Researcher: The target is a nucleotide modification associated domain-containing protein from Peptoniphilus, possibly just one domain of it. The site lies on its helices, and the design is a 94-residue minibinder.

Target sequence: MKEIAEKLVKIYEEKNKQYGNSFTELYNELGPISAITQILHKSNRLKALVKTNNIDSIKDTLIDLANYSMMTLQEIEKREQLSKDNTKY

Starting binder: GFEDVKGLIKDEEELIGFVLLMEAVIMFRNAKREGISPDEFAEMLKEFLKENEFFDIPESKRKSVLKIALKRMSPEDAKEFLKAYLEVEKKVLN

Predicted starting complex, target first:
Amino acid sequence: MKEIAEKLVKIYEEKNKQYGNSFTELYNELGPISAITQILHKSNRLKALVKTNNIDSIKDTLIDLANYSMMTLQEIEKREQLSKDNTKY
Amino acid sequence: GFEDVKGLIKDEEELIGFVLLMEAVIMFRNAKREGISPDEFAEMLKEFLKENEFFDIPESKRKSVLKIALKRMSPEDAKEFLKAYLEVEKKVLN
Repeated sequence: MKEIAEKLVKIYEEKNKQYGNSFTELYNELGPISAITQILHKSNRLKALVKTNNIDSIKDTLIDLANYSMMTLQEIEKREQLSKDNTKY
Repeated sequence: GFEDVKGLIKDEEELIGFVLLMEAVIMFRNAKREGISPDEFAEMLKEFLKENEFFDIPESKRKSVLKIALKRMSPEDAKEFLKAYLEVEKKVLN
């Protein structure tokens, strides 16, 4: 498990460097629907790929899905923390 | 936000296409801010759209959501983004 998680972080870091922080900026502009839509898209692709037994494409799509899920959770937790900081009593 | 365009998005494939294009628009804005050349951006756009199977979406739906995305840009940015998009579309569909 730890080795897969470390691989996913490395892939995330490389894509974020390549595309910039576009996922976060899109999340800010459109809200969580942007993130959930991309998760849905990758899930739909997995369903189609299972029928083809294309293991390499399944692996690539699983990587994308896992990274979108982690990025989405990261955005949710960041916003929860900001909300707590802004509501100081 | 999404509420501004919600009524223009007709189905799930259009939603997926719109979300992908809006991320690409943000990539374009970031590329301009960082001084990335138009040719380099077109290559980034090609890799992004291919990775996400954007061109598997039917052409009529791609055109519809492209128009919606372009309206969310300044006229100058929309012209530049469209030029890159059309070049990528030509290369991928050849």

Modeller: All structures and binding effects here are predicted, not measured. The binder's second helix supplies much of the starting interface, lying across target residues including L26, L30, T37 and H41. Its third helix and the following loop meet the target's K15, Y19, K42 and R45.

Researcher: Relative to the running best, our starting binder, would E23D+E51I be expected to raise or lower binding?

Modeller: Neither; it would likely leave binding about unchanged, so the starting design stays. Binder D23 touches target L26 instead of hydrogen bonding to S22 and Q38. Binder I51 gives up a salt bridge to target K15 and a hydrogen bond to Y19, but removing a negative charge near target D64 may compensate.

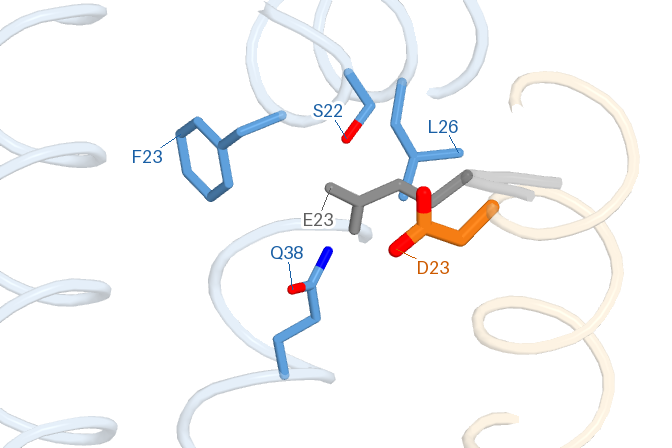
E23D is shown with the old side chain gray, the new one orange, and target S22, F23, L26 and Q38 blue. Only one of the repeated predictions is pictured each time, with dashes for its possible hydrogen bonds; a bond that most other predictions lack is treated as absent in the text.

Researcher: Should the F2I+V19H variant bind worse than the running best?

Modeller: Yes, it is predicted to bind far worse. Binder F2 originally rests against target L30 and I33, and binder V19 against S34, T37 and Q38. The variant cannot be placed reliably. Burying a polar histidine could be costly, but neither substitution can be singled out.

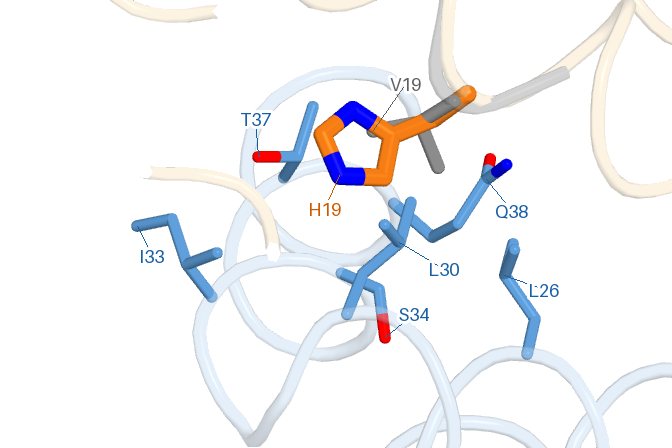
V19H is shown with target L26, L30, I33, S34, T37 and Q38.

Researcher: Where does V19F+E23V land relative to the running best?

Modeller: Far below it in predicted binding, again with no dependable binding geometry. Phenylalanine may crowd the space binder V19 occupies, while valine cannot make binder E23's hydrogen bonds to target S22 and Q38. Either or both could be responsible.

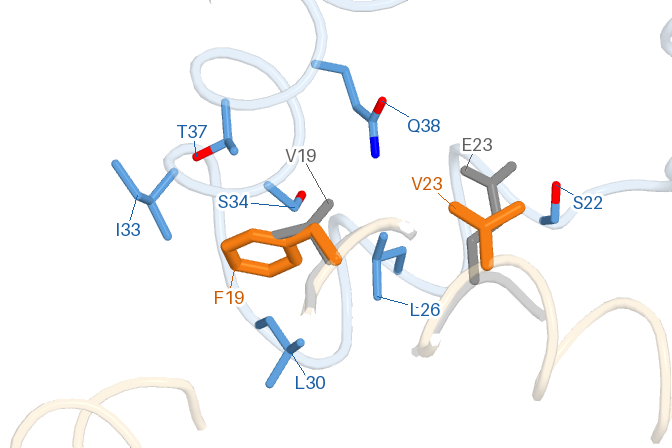
V19F+E23V is shown with target residues including S22, S34, T37 and Q38.

Researcher: With L20F+E53Q, would the binder hold the target more firmly?

Modeller: Yes, more firmly in the predictions, and both substitutions carry forward. In helix 2, binder L20 only grazes target Q38 and H41, whereas F20 packs against both and Y68, plausibly filling spare space. In the loop, binder Q53 trades salt bridges with target K42 and R45 for a hydrogen bond to R45. This pair alone cannot apportion the credit.

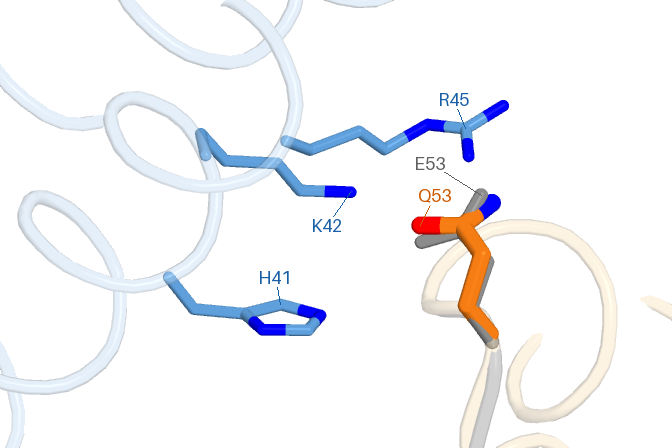
E53Q is shown with target H41, K42 and R45.

Researcher: Tell me whether F20M affects binding.

Modeller: It seems to: predicted binding weakens, so F20 stays. Methionine keeps contact with target H41 but loses Q38 and Y68, suggesting that a flexible chain covers this patch less well than a broad ring.

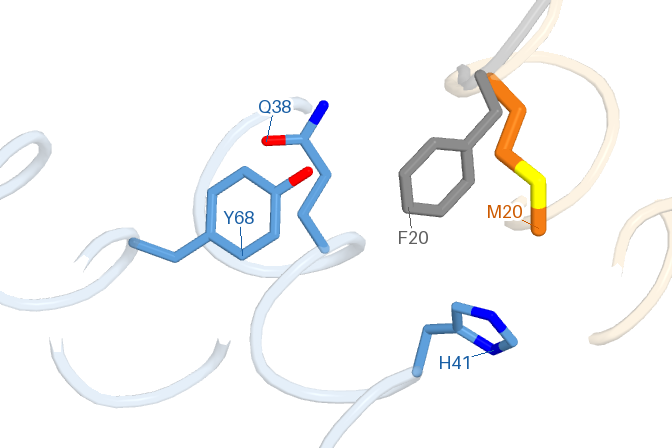
F20M is shown with target Q38, H41 and Y68.

Researcher: Is E51M likely to strengthen binding?

Modeller: No, it is expected to weaken it. In helix 3, methionine lies against target K15 and Y19 but loses the salt bridge to K15. Charge may matter, though the earlier variant containing E51I loses that bridge without an overall penalty.

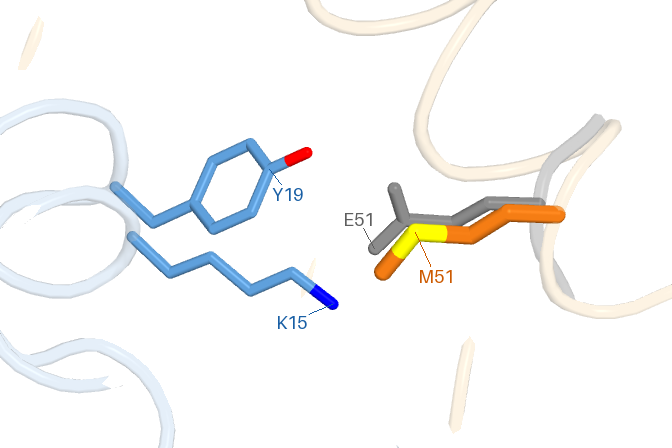
E51M is shown with target K15 and Y19.

Researcher: Would F48W be expected to raise or lower binding relative to the running best?

Modeller: Raise it, most likely, so W48 is kept. Both rings reach from helix 3 to target Y19, and the larger tryptophan may cover it better. Elsewhere, binder Q53 gains a hydrogen bond to target H41 while binder E12 loses one to N44, so the contacts leave the cause uncertain.

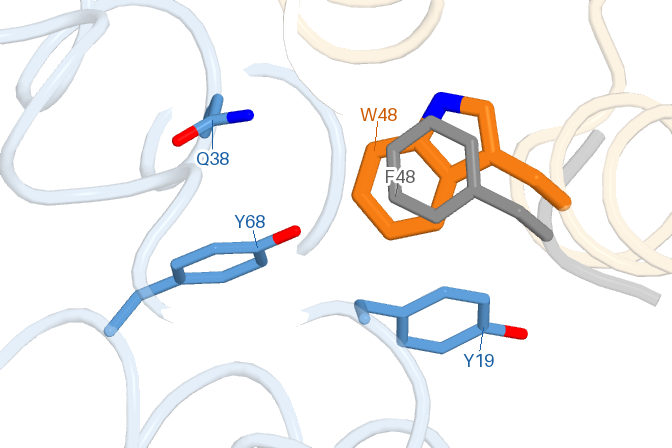
F48W is shown with target Y19, Q38 and Y68.

Researcher: Should the I26Y variant bind worse than the running best?

Modeller: No, it is predicted to bind about the same, and I26 remains. In helix 2, tyrosine preserves packing with target S22, E25 and L26 and adds a hydrogen bond to E29. Binder R33 gains a salt bridge to target E25, but binder R29 and N30 lose their links to E29 and E25, so the changes may cancel.

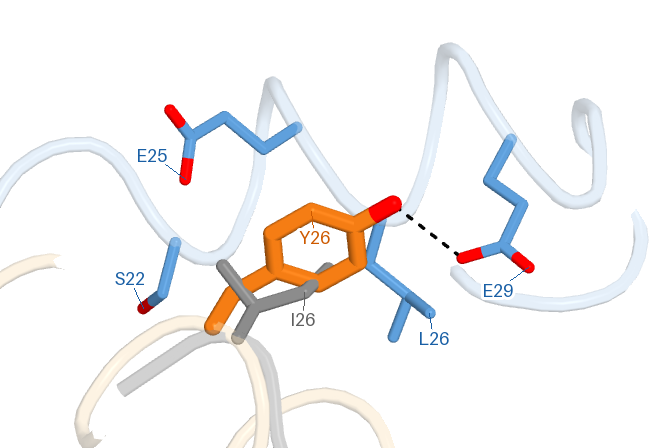
I26Y is shown with target S22, E25, L26 and E29.

Researcher: Where does M22L land relative to the running best?

Modeller: Above it in predicted binding, and L22 carries forward. In helix 2, methionine only brushes target L26 and E29, whereas leucine settles against L26 and L30. Its compact branched shape probably suits this hydrophobic patch, even though binder R29 loses its salt bridge to target E29.

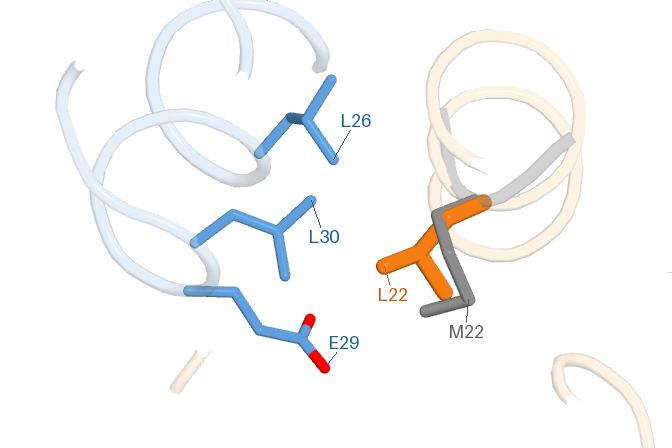
M22L is shown with target L26, E29 and L30.

Researcher: With F20L, would the binder hold on more firmly?

Modeller: No, less firmly, as modelled. Leucine scarcely reaches target Q38 and H41, and binder F2 and F18 lose contact with target L30. Because Q53 stays in place, this reversal isolates position 20 and supports a contribution from the phenylalanine itself.

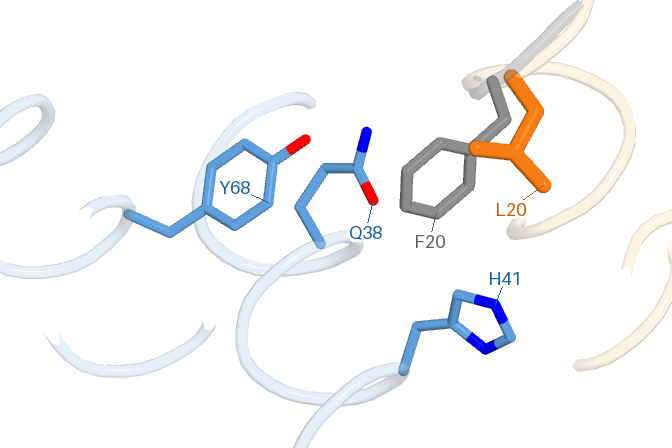
F20L is shown with target Q38, H41 and Y68.

Researcher: Tell me whether N52L affects binding.

Modeller: It seems to: computed binding weakens greatly. This helix 3 position keeps its backbone hydrogen bond with target H41, but leucine cannot reproduce asparagine's hydrogen bond to target K42. Binder Q53 also loses its bond to H41. A small polar side chain appears better suited to these surroundings.

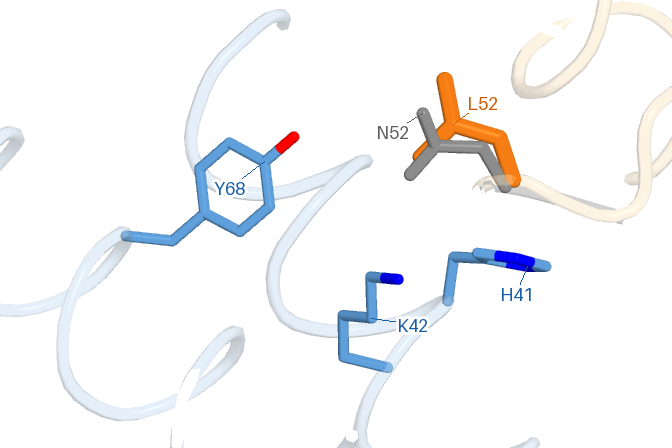
N52L is shown with target H41, K42 and Y68.

Researcher: Is E51D likely to strengthen binding?

Modeller: No, the prediction is neutral, so E51 stays. The shorter aspartate loses the salt bridge to target K15, and a backbone hydrogen bond with target K42 appears. That bridge therefore seems dispensable, and its loss alone is unlikely to explain the methionine result.

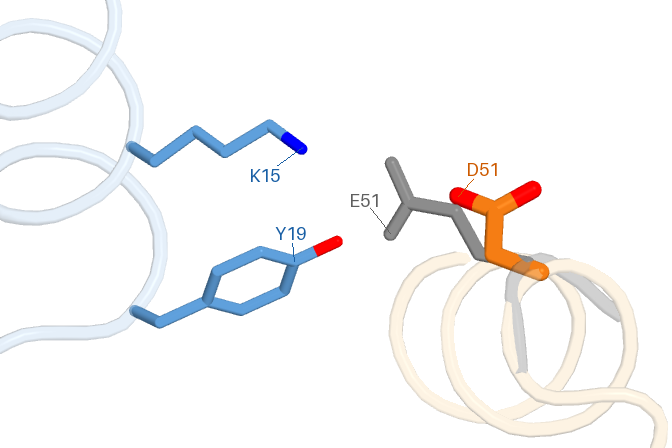
E51D is shown with target K15 and Y19.

Researcher: Would E47I be expected to raise or lower binding?

Modeller: Neither; it would likely match the running best, which keeps E47. Isoleucine drops the hydrogen bond from helix 3 to target Q18 and only skims Y19. That bond may add little, perhaps because water can replace it.

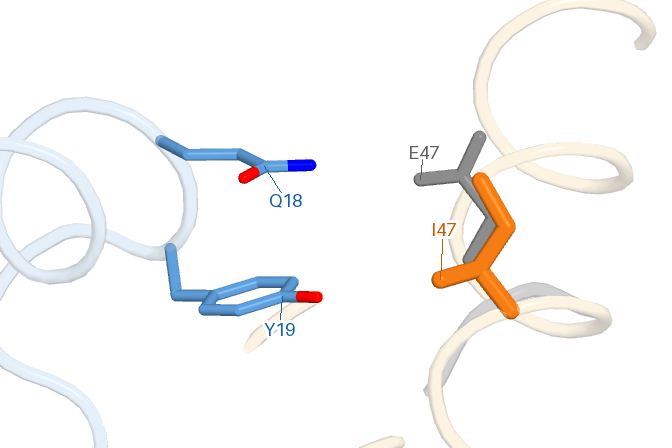
E47I is shown with target Q18 and Y19.

Researcher: Should the F18L variant bind worse than the running best?

Modeller: Yes, worse, according to the prediction. In helix 2, phenylalanine reaches target L30, while leucine makes no lasting contact. Binder L22 also loses its packing against target L26 and L30, so the ring may help seat its neighbour.

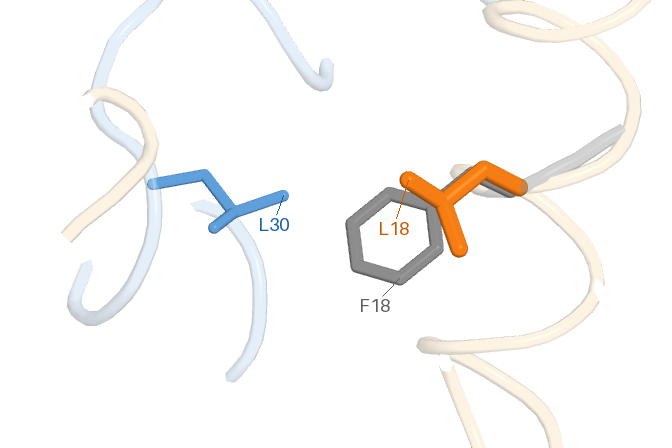
F18L is shown with target L30.

Researcher: Where does L22F land relative to the running best?

Modeller: On par in predicted binding, so L22 stays. Phenylalanine retains target L26 and L30 and also touches E29. Covering the two target leucines may be what counts, with extra bulk adding little.

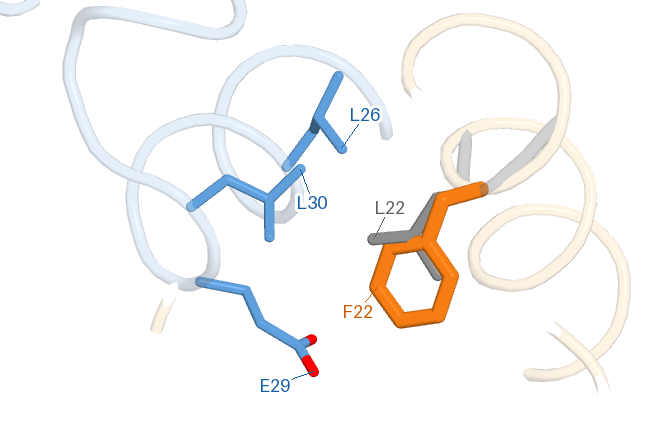
L22F is shown with target L26, E29 and L30.

Researcher: With F2L+Q53H, would the binder hold the target more firmly?

Modeller: No, it is predicted to hold far less firmly. In helix 1, binder L2 keeps target I33 but loses L30. Binder H53 still lies against target R45 and hydrogen bonds to it instead of H41, while binder E51 now sits near the like-charged target D64. The effects of the two substitutions cannot be separated.

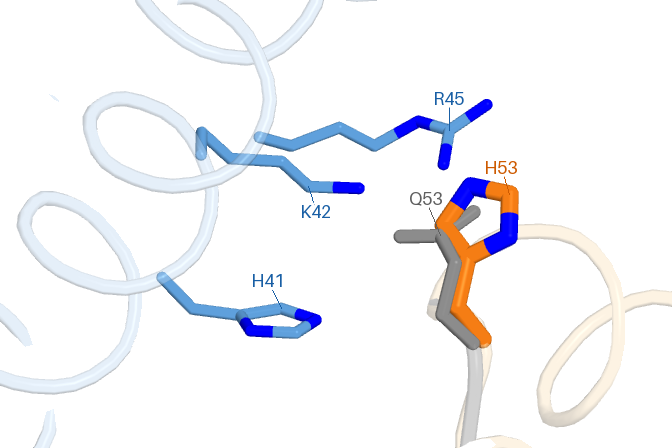
Q53H is shown with target H41, K42 and R45.

Researcher: Which design is best overall?

Modeller: The one carrying L20F+M22L+F48W+E53Q. It is predicted to bind far better than the start, with a confidently modelled interface.

Final binder: GFEDVKGLIKDEEELIGFVFLLEAVIMFRNAKREGISPDEFAEMLKEWLKENQFFDIPESKRKSVLKIALKRMSPEDAKEFLKAYLEVEKKVLN

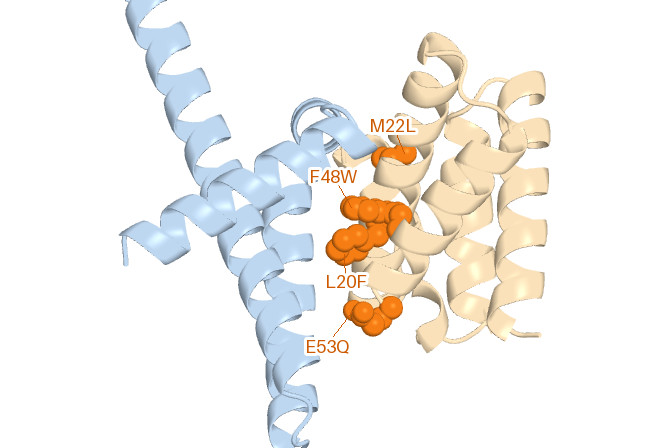
The final complex shows the target in pale blue and the binder in pale orange, with side chains that differ from the start as orange spheres.

Researcher: What does this target want from a binder?

Modeller: The predictions favor a well-fitted hydrophobic face on helix 2: binder F18 against target L30, binder F20 against Q38 and H41, and leucine or phenylalanine at binder position 22 across L26 and L30. On helix 3, they favor the large W48 ring beside target Y19 and the polar N52 beside target K42. Binder positions 26 and 47 tolerate the alternatives tried, and position 51 accepts either acidic residue.

They disfavor leucine at binder positions 18, 20 and 52, and methionine at 20 and 51. Keeping binder F2, the small V19 and Q53 is the cautious choice, though that evidence comes only from paired substitutions.